# Shaping a helical minibinder for an RNA 2',3'-cyclic phosphodiesterase

How can a small helical protein grip a surface where aromatic rings lie among charged side chains? It must cover the rings without stranding the charges away from water. That is the problem posed by this site on an RNA 2',3'-cyclic phosphodiesterase from unclassified Methanosarcinaceae.

The target sequence, possibly one domain of the protein: MMRLFVAIDFPPAIRKQLAEIAGVVKKNSTQGSFTLEENIHLTLAFIGETERFDTARRVIEQIPVPLFDLTLEGLGVFKHHDGGILWVGVRKDAPLIDLQSRVYSVLADAGFNIDPRSYMPHLTLARRTIFQKDFDLEAFSKSLPPITIPVARISLMKSERIDGKLTYTEMASNRPA

The starting 63-residue minibinder: MIDWRKLYPRISAALQEFMDELKEAFAAAGIPLTEDIRNYAESIYLRIIWAELEAEAEEEEEQ

In silico complex, binder last:
């Protein structure tokens, strides 16, 4: 039984840039569980726990992924009593939405139970975040330029804890030639 | 037309309600709600409720 999801991986320089943005928020927070730099990804689909790894691998390896630009812009938070979810906005450009729809379709056709209406692209940087009272997230967000990332590949990822540490491992990719 | 700032509090409220119900269900079953399970359920539900509330708001618009 493996816990699987499909994601867009980022170049190391982009993960570092996002981790630095998260670091500013972290220094201005009294609480928060911040995503590890190496774990920063954009999820396209949650597969969940399954024994059908070979099926998922075959399907993902065959998906065509035309080159497109992914744009990240803005910061937001969804607040509730236990603290907030800090996220980076993802521009809903047609190539991204088409890619996610294709990922959904191939997984659904292979018999995975994926909700067809459940995609809103966003990137979580932290959970259960409580900001210092003098921190203005909106002002900080407006100070950040958009980040543009060329995308040509997606990854089938395994989620597990290794020695107590949440680890994402790439198990397959549509692999750019 | 649509005030997206009004949408975000609804998403937050829905997420809070779901996570509270999940916590109660795990407690009633005597099953620990681990951080991994909490984060996983939170991620899935956020994507669902955000997409559904945005689509609902757009359908109510006459544009």
């Amino acid at each position: 039984m493996m816990r699987l999801f499909v994601a867009i991986d980022f170049p190391p320089a982009i993960r570092k840039q996002l981790a630095e943005i998260a670091g500013v928020v972290k220094k201005n927070s009294t609480q928060g569980s911040f995503t590890l730099e190496e774990n920063i990804h954009l999820t396209l689909a949650f597969i969940g726990e399954t024994e059908r790894f070979d099926t998922a691998r075959r399907v993902i390896e065959q998906i065509p992924v035309p080159l497109f630009d992914l744009t990240l812009e803005g910061l937001g938070v969804f607040k509730h009593h236990d603290g907030g979810i800090l996220w980076v906005g993802v521009r809903k450009d047609a190539p991204l939405i088409d890619l996610q729809s294709r990922v959904y379709s191939v997984l659904a056709d292979a018999g995975f139970n994926i909700d067809p209406r459940s995609y809103m692209p966003h990137l979580t940087l932290a959970r259960r975040t409580i900001f210092q009272k003098d921190f203005d997230l909106e002002a900080f967000s407006k100070s950040l330029p958009p980040i543009t990332i060329p995308v040509a590949r997606i990854s089938l990822m395994k989620s597990e804890r290794i020695d107590g540490k949440l680890t994402y491992t790439e198990m397959a990719s549509n692999r750019p030639a | 037309m649509i005030d997206w700032r009004k949408l975000y509090p609804r998403i937050s409220a829905a997420l809070q309600e779901f996570m509270d119900e999940l916590k109660e269900a795990f407690a009633a079953a005597g099953i620990p709600l681990t951080e991994d399970i909490r984060n996983y359920a939170e991620s899935i539900y956020l994507r669902i409720i955000w997409a559904e509330l945005e689509a609902e708001a757009e359908e109510e618009e006459e544009q």

None of these binders was made or assayed, so every structure and binding effect is a prediction. Each mutant is built from the current lead and compared with it, and all edits are in the binder.

## S43N

Problem: Is S43N predicted to bind better or worse than the starting design?

Solution: Worse. S43, in the binder's second helix, rests against target F46 and hydrogen-bonds to target R127. With asparagine, no reliable complex emerges, perhaps because the larger amide does not fit. Serine stays.

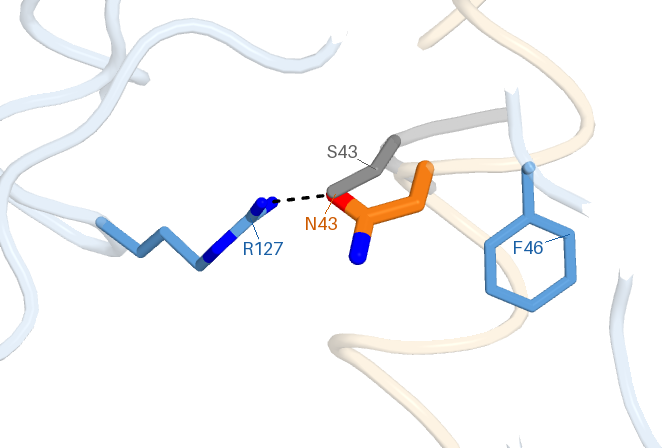
S43N with target F46 and R127; close-ups show the old side chain in gray, the new in orange and target residues in blue. Throughout, dashed lines are the polar contacts of just the one model drawn; the text follows the consensus of the predictions, so the two can differ.

## E52R

Problem: Is the target expected to be held less tightly after E52R?

Solution: No, far more tightly, and this mutant becomes the current lead. E52, in the second helix, only grazes target R117, and arginine finds no lasting partner. Some contacts elsewhere even disappear, so contacts do not explain the gain.

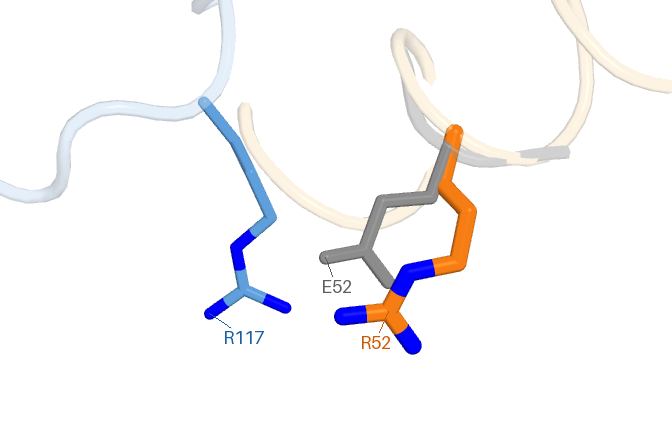
E52R beside target R117.

## R52L

Problem: Is R52L harmful or helpful to the modelled complex?

Solution: Very harmful. Although R52 has no stable contact to lose, leucine leaves the binding mode uncertain. Merely lacking glutamate here seems insufficient, and the positive charge may matter. Arginine stays.

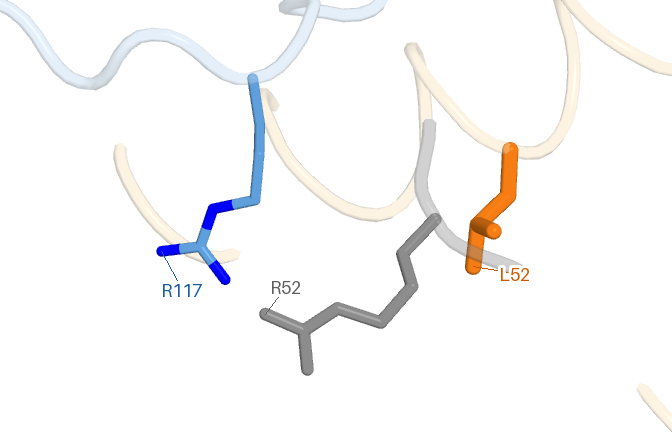
R52L near target R117, with the mutant laid onto the earlier design's pose.

## N39D/R47E

Problem: How does predicted binding shift, if at all, with N39D/R47E?

Solution: It hardly shifts, and the current lead stands. In the second helix, N39 lies against target R127 and hydrogen-bonds to target R128, whereas aspartate forms salt bridges with both. E47 keeps arginine's packing on target F46, Y119 and H122. The edits could each be neutral or could offset each other.

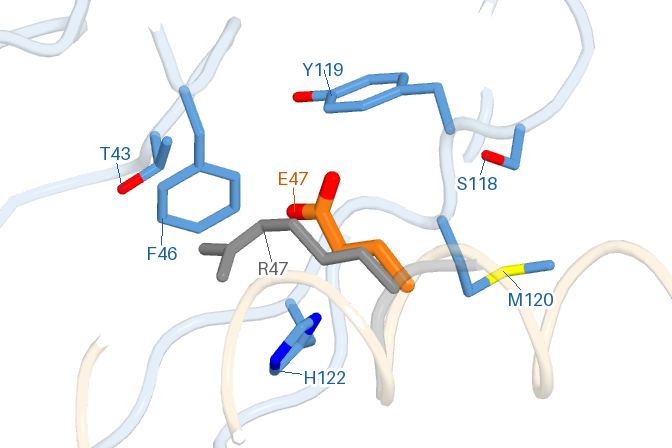
R47E among target T43, F46, Y119 and H122.

## E54I

Problem: Should we expect E54I to bind better or worse?

Solution: Worse. E54, late in the second helix, forms a salt bridge with target K92 and leans on target M120. Isoleucine keeps the methionine contact but cannot pair with lysine, which probably explains the drop. Glutamate stays.

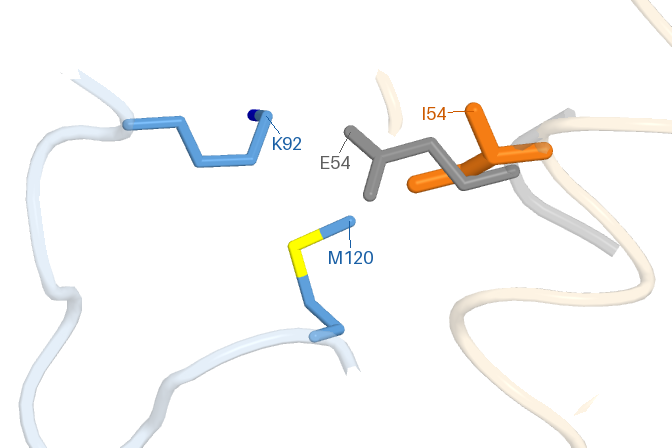
E54I with target K92 and M120.

## Q16E

Problem: Does Q16E loosen the predicted grip?

Solution: No, it is about equally tight. Q16, in the first helix, sits against target H80 and H81 and hydrogen-bonds to H81. The similarly shaped glutamate does likewise and adds a bond to the H81 backbone, without evident benefit. The edit is not kept.

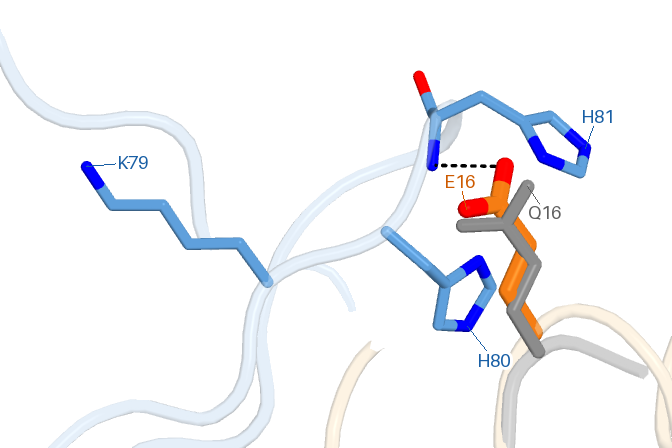
Q16E beside target K79, H80 and H81.

## R47M

Problem: Does R47M harm or help the computed complex?

Solution: It harms it greatly and is dropped. R47 lies against target F46, Y119 and H122, while methionine yields no dependable pose. Since glutamate was tolerated alongside N39D, a polar tip may matter more than positive charge.

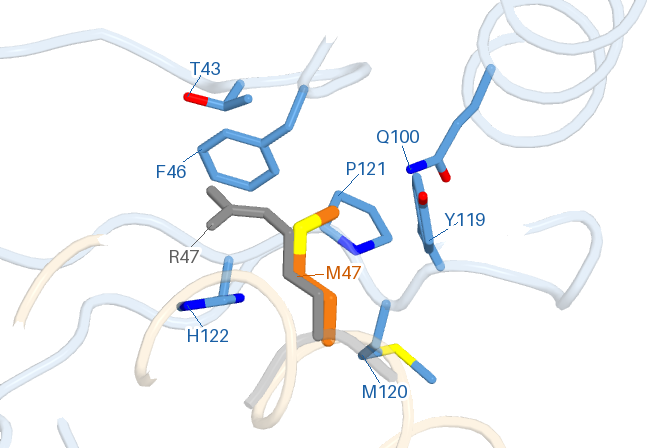
R47M near target F46, Y119 and H122.

## L15R/E42A

Problem: Which way, if any, does L15R/E42A move predicted binding?

Solution: Sharply downward, with no convincing pose. L15, in the first helix, brushes target H80 and I85. E42, in the second, packs against I85 and pairs with target R127. Adding a positive charge or removing that salt bridge could each be responsible. Neither edit is kept.

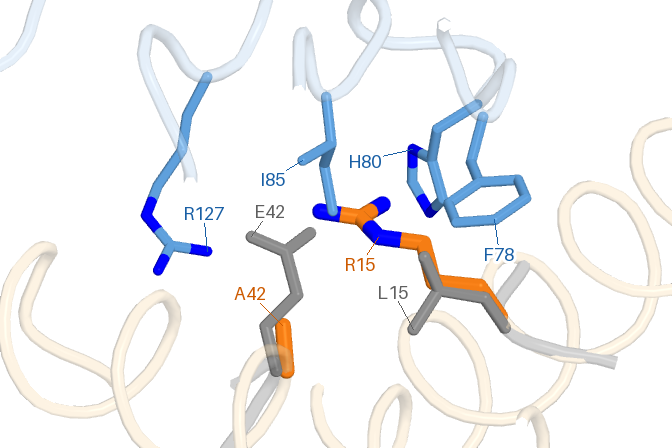
L15R/E42A near target F78, H80, I85 and R127, with the mutant laid onto the earlier design's pose.

## E42W

Problem: Would E42W be a better or worse predicted binder to order?

Solution: Far worse, and the model cannot place it reliably. Tryptophan, like alanine, cannot form the salt bridge with target R127, and its bulk may crowd target I85. Glutamate stays.

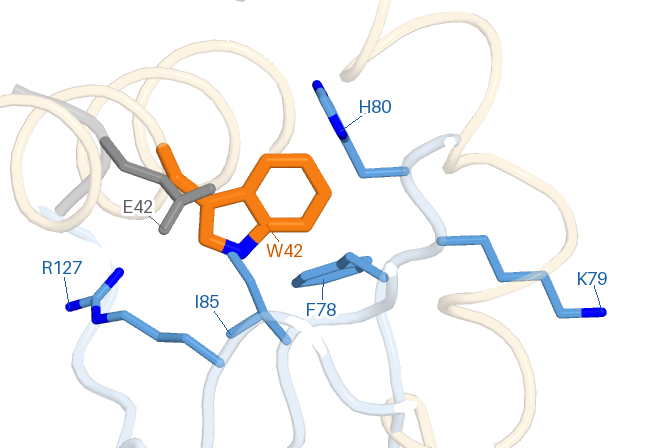
E42W near target I85 and R127, with the mutant laid onto the earlier design's pose.

## S12M

Problem: Will the modelled hold be weaker after S12M?

Solution: Yes, much weaker, with no settled pose. S12, in the first helix, touches target K79 and hydrogen-bonds to its backbone. Methionine's long side chain cannot donate that bond and may not fit. Serine stays.

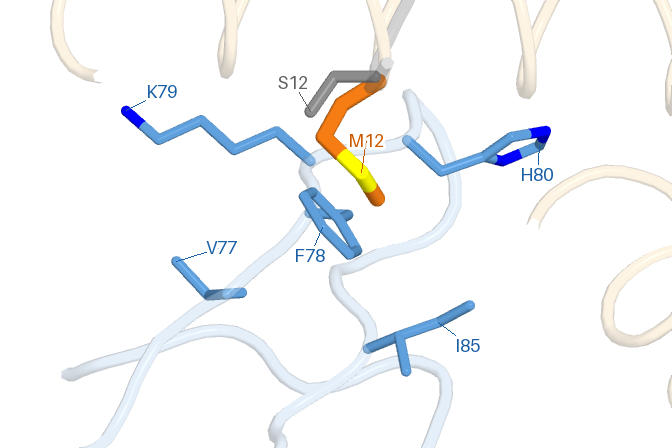
S12M near target F78, K79 and H80, with the mutant laid onto the earlier design's pose.

## L46M/R47K

Problem: Is L46M/R47K expected to be harmful or helpful?

Solution: Harmful, so both edits are dropped. In the second helix, M46 keeps leucine's contacts with target F78 and H122 and adds target I85. K47 retains target F46 and H122 but loses target Y119. That loss may contribute, though the edits cannot be judged separately.

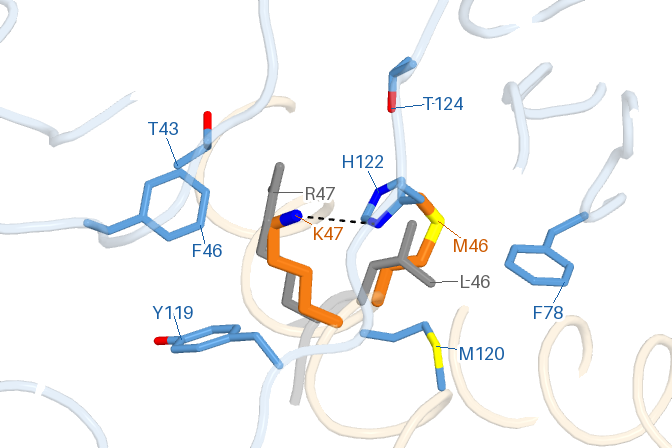
L46M/R47K among target F46, F78, Y119 and H122.

## I48M

Problem: Does computed binding shift with I48M?

Solution: Not appreciably. I48, in the second helix, only skims target D115, R117 and S118, and methionine skims the last two. This peripheral position seems to accept either hydrophobic shape. The current lead stands.

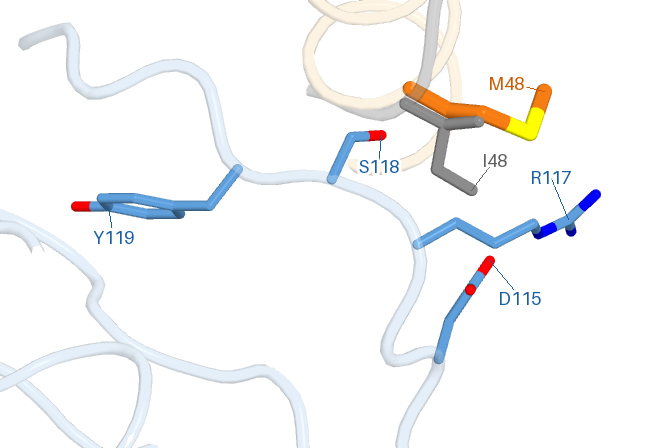
I48M beside target D115, R117 and S118.

## Y8V

Problem: Does Y8V make a better or worse binder in the prediction?

Solution: A far worse one. Y8, in the first helix, spans target F78 and W87. Valine reaches only F78, suggesting that a large ring is needed to cover this aromatic patch. Tyrosine stays.

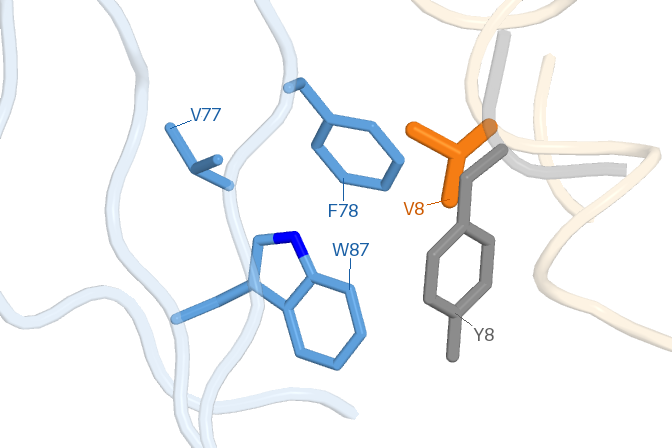
Y8V with target V77, F78 and W87.

## I37N

Problem: Is the target predicted to be bound less tightly after I37N?

Solution: No, more tightly. I37, early in the second helix, has no persistent contact. Asparagine hydrogen-bonds to target R3, and offering the arginine an acceptor plausibly explains the gain. This mutant becomes the current lead.

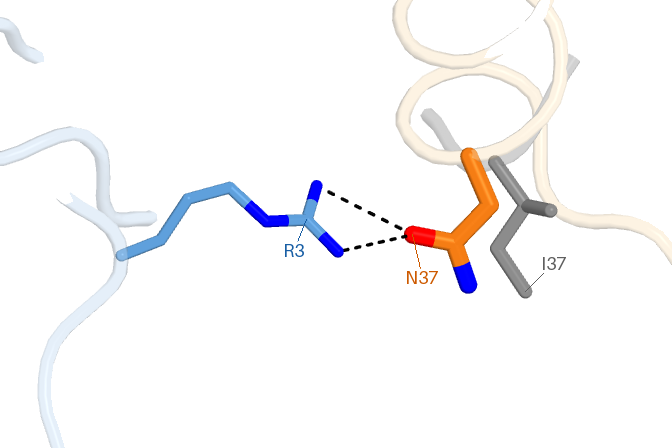
I37N beside target R3.

## I11V/Y40W

Problem: Is I11V/Y40W harmful or helpful in the model?

Solution: Helpful, and both edits enter the current lead. In the first helix, V11 touches target F78 as isoleucine did. In the second, W40 keeps tyrosine's packing on target R3 and F46 and extends to target F5 and G48. The broader ring is an appealing explanation, but neither edit is tested alone.

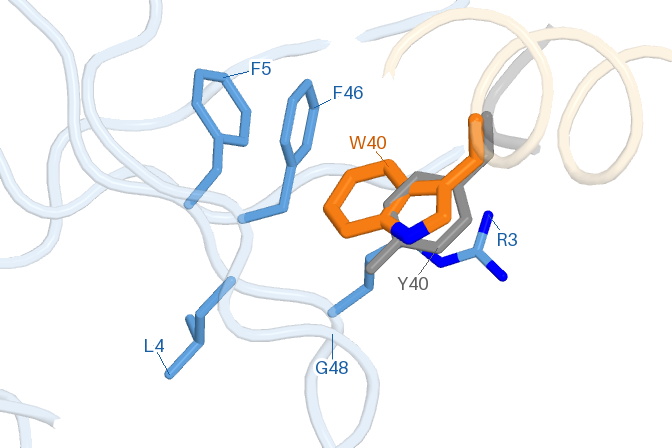
Y40W among target R3, F5, F46 and G48.

## R38Y/N39W

Problem: How does R38Y/N39W shift the expected binding?

Solution: Downward, so neither edit is kept. R38, in the second helix, pairs with target D82, despite lying near the like-charged target R128. Tyrosine merely grazes target H80. W39 still rests on target R127 but loses asparagine's hydrogen bond to R128. Together, the rings seem a poor trade for these polar links.

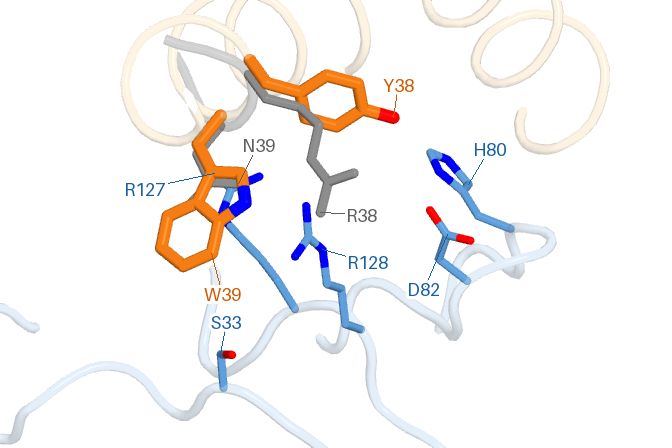
R38Y/N39W near target H80, D82, R127 and R128.

## V11A

Problem: Is V11A computed to bind better or worse?

Solution: Far worse. Alanine still touches target F78, but binder W50 loses target W87 and H122, and binder R5 loses its salt bridge with target E138. Valine's extra bulk may brace the surrounding interface, and it stays.

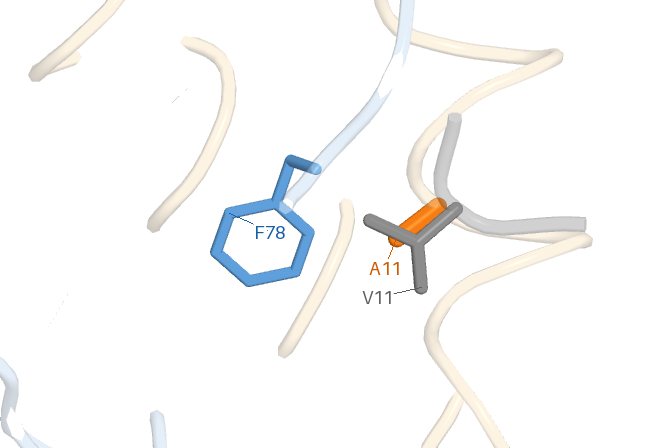
V11A beside target F78.

## S12N/R47E

Problem: Will predicted binding be less tight after S12N/R47E?

Solution: Yes, and both edits are dropped. N12 preserves serine's packing on target F78 and K79 and its bond to the K79 backbone. E47 trades target F46 for target Y119 and H122, while binder L46 moves from H122 to target I85. These contacts do not show which edit is responsible.

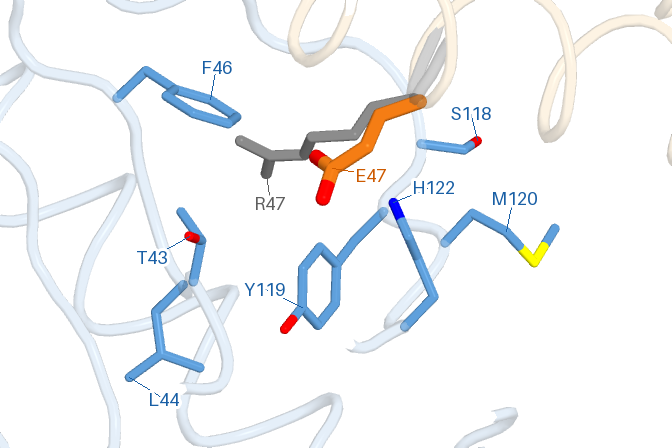
R47E among target F46, Y119 and H122.

## What this target wants

The best design carries I11V/I37N/Y40W/E52R and is predicted to bind far better than the start, with a confidently modelled interface.

Its sequence: MIDWRKLYPRVSAALQEFMDELKEAFAAAGIPLTEDNRNWAESIYLRIIWARLEAEAEEEEEQ

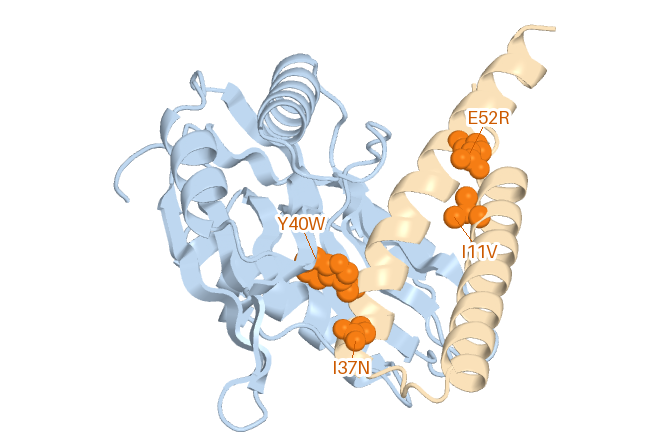
The final complex, with the target in pale blue, the binder in pale orange and side chains that differ from the start as orange spheres.

The predictions favor a hydrophobic center. Binder Y8, V11, L46 and W50 cover target F78 and its surroundings, while binder W40 spreads over target F5 and F46. Position 8 appears to want a large ring, and position 11 more bulk than alanine.

Around that center, they favor matched polar partners: binder E42 for target R127, E54 for target K92, N37 for target R3, and R38 and N39 for target D82 and R128. Small serines suit binder positions 12 and 43. Arginine is the best-supported choice at 47 and is strongly preferred at 52, though no steady contact explains the latter. Positions 16 and 48 tolerate the conservative edits tried.

The models argue against shrinking the side chains on the aromatic patch, enlarging the serines, or putting hydrophobic residues in place of the charged ones at 42, 47, 52 and 54.